Researcher: The target is a PRC-barrel domain-containing protein: MSDSIWGYQPTTGHTAGTDLIGYKVEATDGSIGKVDKHSDDVNSSYLVVDTGVWIFGKHVLLPAGTVKTVDQAERKIYVDLTKEQIKDSPEFDKDKHAGDAGYHEQVGSYYQSHRRV

The starting antibody Fv, numbered sequentially along each chain, is: VH: QVQLVQSGAEVKKPGASVKVSCKASGYTFTDYFIHWVRQAPGQGLEWMGRIHAGTELIKYAPRLQDRVTMTRDTSTSTVYMELSSLRSEDTAVYYCARNTSAEDKRDYWGQGTTVTVSS VL: DVVMTQSPLSLPVTLGQPASISCKSSQSLVDFDGELELNWFQQRPGQSPRRLIYEGSNRDSGVPDRFSGSGSGTDFTLKISRVEAEDVGVYYCMQDLDALRTFGQGTRLEIK

Predicted structure:
Amino acid sequence: MSDSIWGYQPTTGHTAGTDLIGYKVEATDGSIGKVDKHSDDVNSSYLVVDTGVWIFGKHVLLPAGTVKTVDQAERKIYVDLTKEQIKDSPEFDKDKHAGDAGYHEQVGSYYQSHRRV
Amino acid sequence: QVQLVQSGAEVKKPGASVKVSCKASGYTFTDYFIHWVRQAPGQGLEWMGRIHAGTELIKYAPRLQDRVTMTRDTSTSTVYMELSSLRSEDTAVYYCARNTSAEDKRDYWGQGTTVTVSS
Amino acid sequence: DVVMTQSPLSLPVTLGQPASISCKSSQSLVDFDGELELNWFQQRPGQSPRRLIYEGSNRDSGVPDRFSGSGSGTDFTLKISRVEAEDVGVYYCMQDLDALRTFGQGTRLEIK
């Protein structure tokens, strides 16, 4: 369960069923956007983040396994990645890719390689 | 009621270390960050870093990152800040503080711990 | 490193009169959604600090409405519409953009 890049680690403080829409997402070196959508599906948990002006109105998909802390007190999510690592991830098309197994495999492999040393 | 109670004043020699405690009560300890802020005599506030009490997610101020260590003990609802290789410039009042929440826009601060570094 | 510069550093004010404190950041504090990552703190003599304003203009719980914050990207102002005796103290701006927090040097407000 906790070994999948597509699942929340048990140490994150994530509670199943919590509405994460609107949570601010923080990389290790700064804010990247707000949660627009999320999935808590078993072995397919992820966040879709609206990056605002940071990546010109683009969205990024973050597998739940990249999450370090869900801070319900201030409605923030902390991920164990730099802004550059997120910017360099496989380009996400919010209209096509969220349910696309090919994209999920590609992005999952990308973040698996960056998850830990 | 939310309360942060810090350990008592410390007098140290240069080169020593100091460990200040901050005991929390009146809220769910593991849901919040605790920040550390210090204030040298007659000077302004300096942020030292923060720790999430539940997940141990930590960020240190870059000026201090080589000398500061923050830890916590969930069984006692206590956060610790340790500063090593003390210098006279580290003489200050050290505060712990809990950030606000979406439901309660009020911060809470400890009473401060005076650390004096003198030869 | 974001540098926060306050002015004035000392502000004598007559009771009942307005006060205005300026804070300038070395870079924009606007985040991805247009919100200002700027906070104002008050420290009364002999007390711990207390946050007054978050996100540039929002008052924390229990902060009197005579305190107001305003500003844009790099220039920020804290105003007290009518200074009361309990407002004596030091006021700090603080940025919290990019997970790194820095304070201004402080403005000492005194009753003259």
């Amino acid at each position: 369960m906790s070994d999948s890049i597509w699942g929340y680690q048990p140490t994150t403080g994530h509670t199943a069923g919590t509405d994460l829409i609107g949570y601010k997402v923080e990389a290790t070196d700064g804010s990247i956007g707000k949660v627009d959508k999320h999935s808590d599906d078993v072995n397919s948990s992820y966040l879709v983040v609206d990056t605002g002006v940071w990546i010109f109105g683009k969205h990024v998909l973050l597998p739940a396994g990249t999450v370090k802390t869900v801070d319900q007190a201030e409605r923030k999510i902390y991920v164990d990645l730099t802004k550059e690592q997120i910017k360099d991830s496989p380009e996400f098309d919010k209209d096509k890719h969220a349910g696309d197994a090919g994209y999920h495999e590609q992005v999952g492999s990308y973040y698996q390689s960056h998850r830990r040393v | 009621q939310v309360q942060l109670v810090q350990s008592g004043a410390e007098v140290k020699k240069p080169g020593a270390s100091v460990k200040v405690s901050c005991k929390a009560s009146g809220y769910t300890f593991t849901d919040y960050f605790i920040h550390w802020v210090r204030q040298a005599p007659g000077q302004g506030l300096e942020w030292m870093g923060r720790i999430h009490a539940g997940t141990e997610l930590i960020k240190y101020a870059p000026r201090l990152q080589d000398r500061v260590t923050m830890t916590r003990d969930t069984s006692t609802s206590t956060v610790y800040m340790e500063l090593s290789s003390l210098r006279s410039e580290d003489t200050a009042v050290y505060y712990c503080a809990r950030n606000t929440s979406a439901e309660d826009k009020r911060d809470y601060w400890g009473q401060g711990t005076t650390v004096t570094v003198s030869s | 490193d974001v540098v926060m510069t306050q002015s004035p550093l000392s502000l004598p004010v007559t009771l009942g009169q307005p006060a205005s404190i300026s804070c300038k950041s070395s870079q924009s504090l606007v985040d991805f959604d247009g919100e200002l990552e700027l906070n104002w703190f008050q420290q009364r003599p002999g007390q711990s600090p207390r946050r007054l304003i978050y996100e540039g203009s929002n008052r924390d719980s229990g902060v009197p409405d005579r305190f107001s914050g305003s500003g844009s990207g790099t220039d920020f102002t804290l105003k007290i519409s009518r200074v009361e005796a309990e407002d004596v103290g030091v006021y700090y701006c603080m940025q919290d953009l990019d997970a790194l927090r820095t304070f201004g040097q402080g403005t000492r407000l005194e009753i003259k």

Modeller: All structures and binding outcomes here are computational predictions, not assay results.

Researcher: VH L57 rests against target K68 and Y78, while VH A102 shares a backbone hydrogen bond with target A73. True or false: VH L57I with VH A102W weakens binding.

Modeller: True, predicted binding becomes far weaker. The mutant has no reliable placement on the target. Tryptophan may crowd the backbone contact, but neither substitution can be blamed alone.

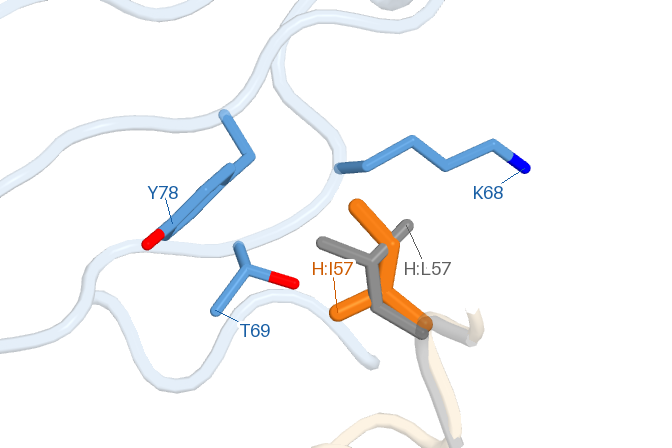
VH L57I beside target K68, T69 and Y78, with the old side chain gray, the new one orange and target residues blue. The close-ups each come from a single predicted structure, whose polar contacts are dashed; some don't hold up in repeat predictions, and the text doesn't count them.

Researcher: VH H52, in CDR-H2, lies against target T69. Tell me whether H52Q affects binding.

Modeller: It seems to: modelled binding weakens sharply, and no convincing complex emerges. Glutamine is also polar, but probably cannot reproduce the flat ring's fit.

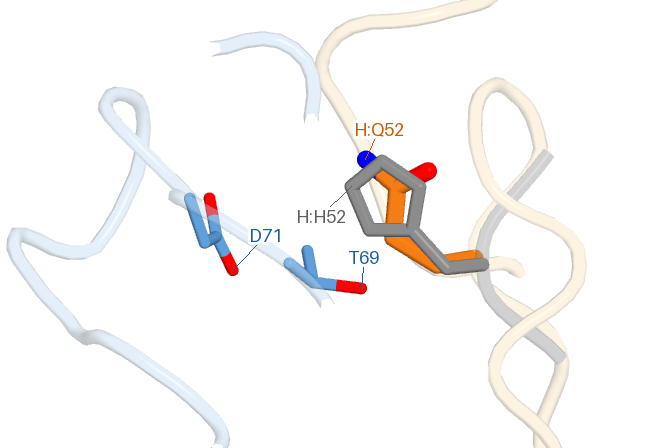
VH H52Q with target T69 and D71.

Researcher: VL D98, in CDR-L3, touches target G30. Is D98E better, worse or the same as the baseline, still our starting design?

Modeller: About the same in the predictions, so it is not kept. Glutamate meets target D29 instead, suggesting room for either acid.

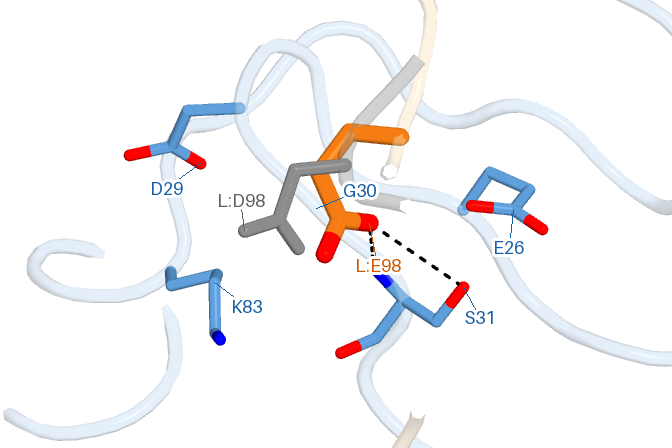
VL D98E near target D29, G30 and S31.

Researcher: Back to VH L57 and its neighbors, target K68 and Y78. Will the target be bound less tightly after L57Q?

Modeller: Yes, far less tightly, by prediction. The binding mode becomes uncertain. Glutamine may give up leucine's packing without supplying a compensating interaction.

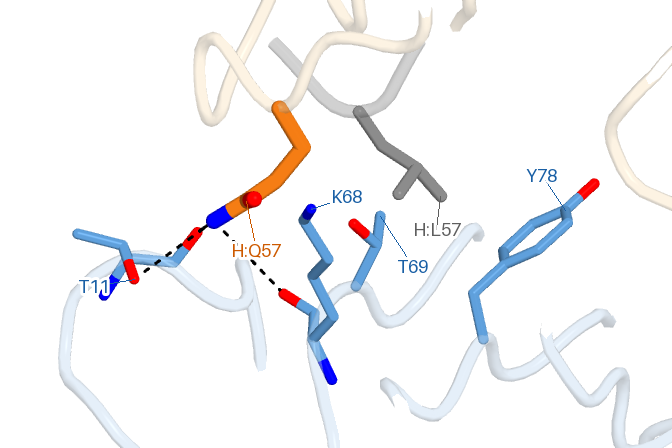
VH L57Q with target K68, T69 and Y78.

Researcher: VH D107, in CDR-H3, has no lasting target contact. How does D107M change affinity?

Modeller: It probably raises predicted affinity, and this mutant becomes the baseline. Methionine has no lasting contact either, but VH T100 gains a hydrogen bond to target E74. Removing the charge may let the loop settle differently.

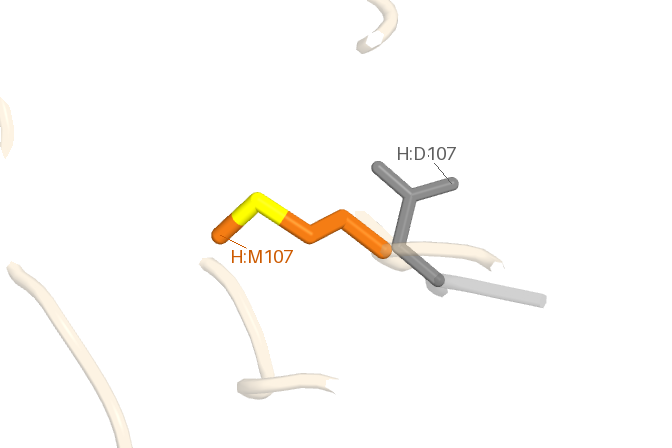
VH D107M, with no target residue close enough to draw.

Researcher: VH S101, in the same loop, sits against target A73. True or false: S101W makes a weaker binder.

Modeller: True, computed binding is much weaker. Tryptophan still touches target A73, so the contacts do not explain the loss; its bulk may strain the loop.

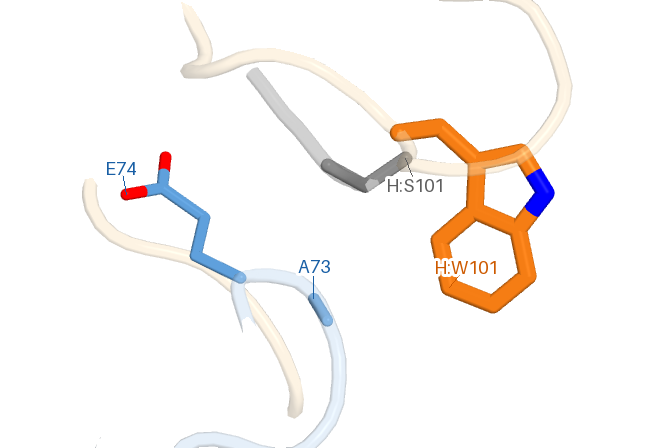
VH S101W beside target A73 and E74.

Researcher: VL A99, in CDR-L3, only grazes target T28. Tell me whether A99K affects binding.

Modeller: It seems to: predicted binding weakens. Lysine also just grazes target T28, and VH F33 gains contact with target D71. Neither observation accounts for the decline.

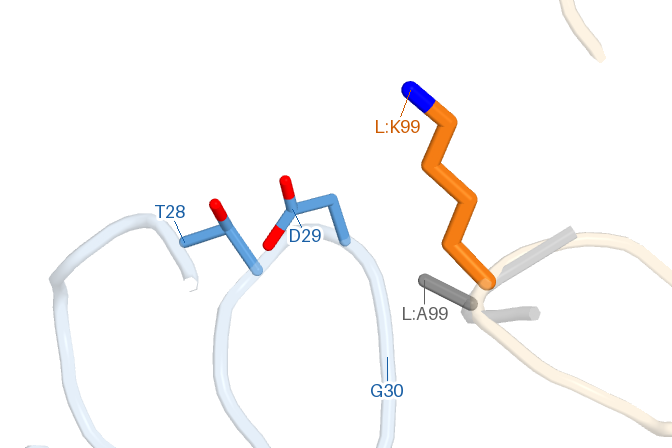
VL A99K near target T28, D29 and G30.

Researcher: VH L57 still meets target K68 and Y78, while VH E103, in CDR-H3, has no persistent contact. Is L57D with E103D better, worse or the same as the baseline?

Modeller: Better, as modelled, and both substitutions carry forward. VH D57 leaves target Y78 but nestles against target K68 and T69, forming a salt bridge with the lysine and a hydrogen bond with the threonine. Neutral glutamine cannot form that bridge, which may explain the contrast. VH D103 still lacks a steady contact, though its contribution cannot be separated out.

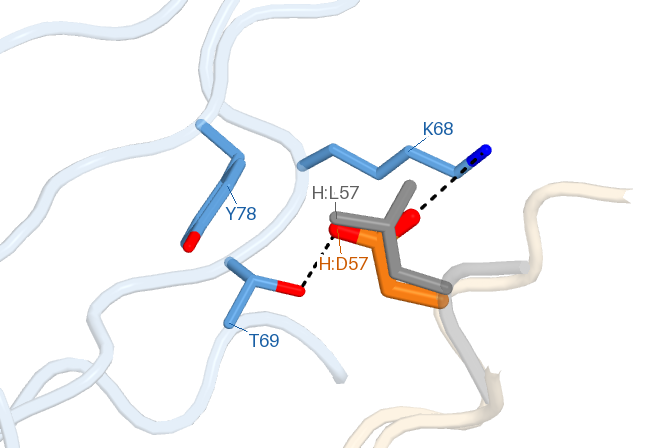
VH L57D with target K68, T69 and Y78.

Researcher: Consider VH H52 again, against target T69. Will the target be bound less tightly after H52N?

Modeller: Yes, it is expected to be bound far less tightly, with no dependable pose. Both amides fall short, suggesting that histidine's ring matters beyond its polarity.

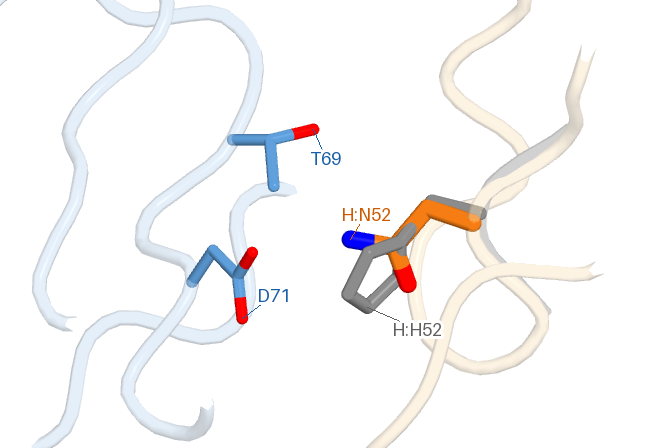
VH H52N laid onto the earlier design's pose, with target T69 and D71.

Researcher: In CDR-H2, VH I58 brushes target K68, and VH K59 hydrogen-bonds to the backbone of target T28. How do I58W and K59H together change affinity?

Modeller: They probably lower it, according to the predictions. Neither new residue holds a target contact, although VH R50 gains a hydrogen bond to target Y78. Histidine may be too short to reach the target backbone, but the tryptophan could also contribute.

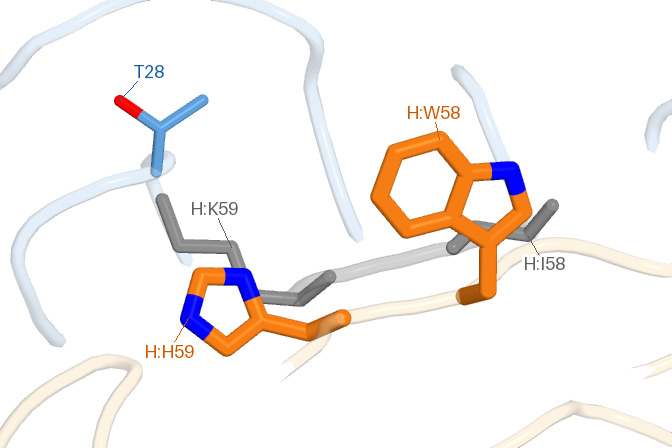
VH I58W and K59H with target T28.

Researcher: VL L97, in CDR-L3, lightly touches target G30 and S31. True or false: L97G weakens binding.

Modeller: False, predicted binding strengthens, making this the baseline. Glycine only skims target D29 and G30, but VL F32 gains a backbone-to-backbone hydrogen bond with target V53. VL E37 trades its salt bridge with target K24 for a hydrogen bond to target S31, while VL E55 pairs with that lysine. Removing leucine's bulk plausibly lets the neighboring loops reseat.

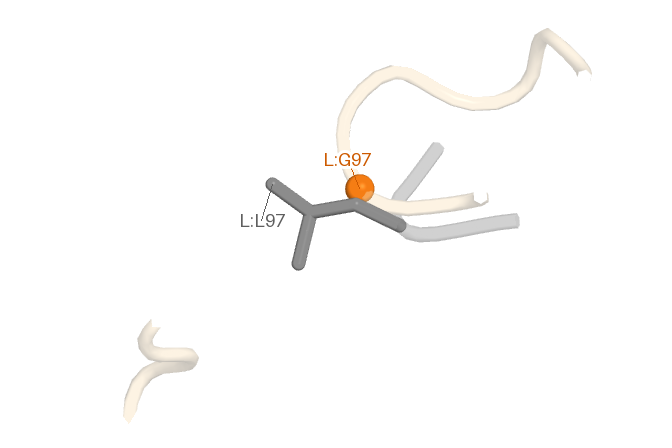
VL L97G, with no target residue near enough to show.

Researcher: VL D31, in CDR-L1, now only brushes target K24, S31 and V53. Tell me whether D31Q affects binding.

Modeller: It doesn't appear to in the predictions, so the baseline stands. Glutamine rests on target S31 and hydrogen-bonds to it and to target K24, but VL D33 loses its salt bridge with target K34. The changes may cancel.

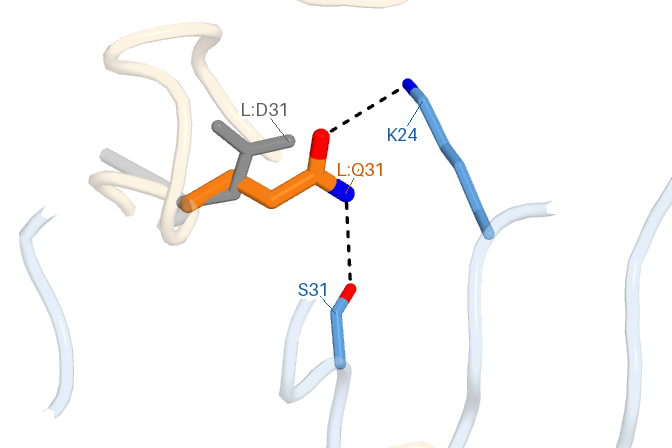
VL D31Q beside target K24 and S31.

Researcher: VH N99, in CDR-H3, hydrogen-bonds to target E74. Is N99G better, worse or the same as the baseline?

Modeller: Computed binding is about the same, and asparagine stays. The bond disappears, as do the contacts of VH F33 with target D71 and VH A102 with target R75. Why these losses cost so little is unclear.

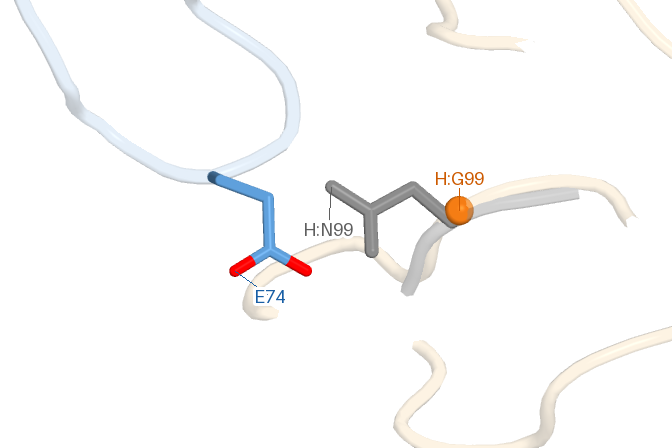
VH N99G with target E74.

Researcher: VL E37 hydrogen-bonds to target S31, and VL A99 now leans on target D29. Will the target be bound less tightly after E37D with A99V?

Modeller: Yes, less tightly, as modelled. Aspartate loses the contact, and valine meets target T28 instead. VH D57 also loses its salt bridge to target K68, and VL F32 parts from target I32 and T51. The shorter acid may lack reach, or valine may nudge the interface; either could be responsible.

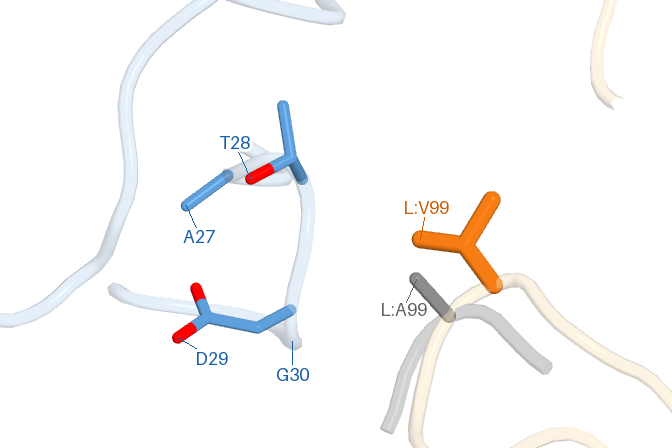
VL A99V near target A27, T28, D29 and G30.

Researcher: VH T55, in CDR-H2, fits against target T12 and T69, hydrogen-bonding to the latter. How does T55G change affinity?

Modeller: It probably lowers it, by a large predicted margin. Glycine merely grazes target T11. Losing threonine's packing and hydrogen bond likely outweighs a new salt bridge between VH D103 and target R75.

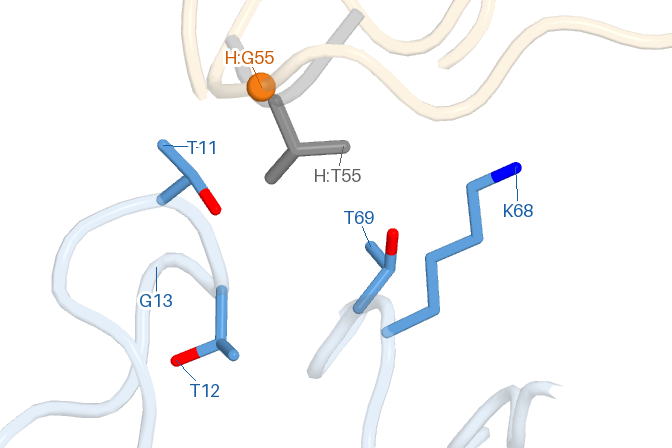
VH T55G with target T11, T12 and T69.

Researcher: Which design comes out best overall?

Modeller: The one carrying VH L57D, E103D and D107M with VL L97G. It has a confidently modelled interface and is predicted to bind far better than the start: VH: QVQLVQSGAEVKKPGASVKVSCKASGYTFTDYFIHWVRQAPGQGLEWMGRIHAGTEDIKYAPRLQDRVTMTRDTSTSTVYMELSSLRSEDTAVYYCARNTSADDKRMYWGQGTTVTVSS VL: DVVMTQSPLSLPVTLGQPASISCKSSQSLVDFDGELELNWFQQRPGQSPRRLIYEGSNRDSGVPDRFSGSGSGTDFTLKISRVEAEDVGVYYCMQDGDALRTFGQGTRLEIK

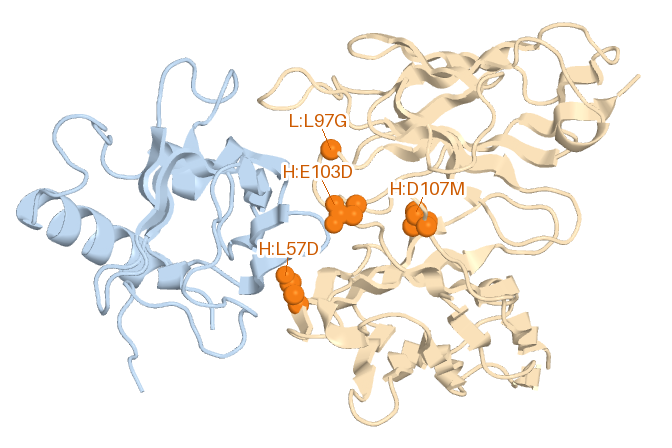
The final complex, with the target pale blue, the binder pale orange and side chains that differ from the start as orange spheres.

Researcher: What does this target want from a binder?

Modeller: Around target K68 and T69, the predictions favor histidine's ring at VH 52, threonine at VH 55 and probably a short acid at VH 57, with VH K59 reaching the backbone of target T28. Beside target A73, they favor a small residue at VH 101 and perhaps VH 102.

In the light chain, aromatic VL F32 spreads over target K24, S31 through K34, and T51. The acids VL D33, E35 and E55 pair with those lysines, while VL E37 reaches target S31. Methionine at VH 107 and glycine at VL 97 seem to help indirectly.

The predictions argue against amides at VH 52, glycine at VH 55, glutamine at VH 57, tryptophan at VH 101 and lysine at VL 99.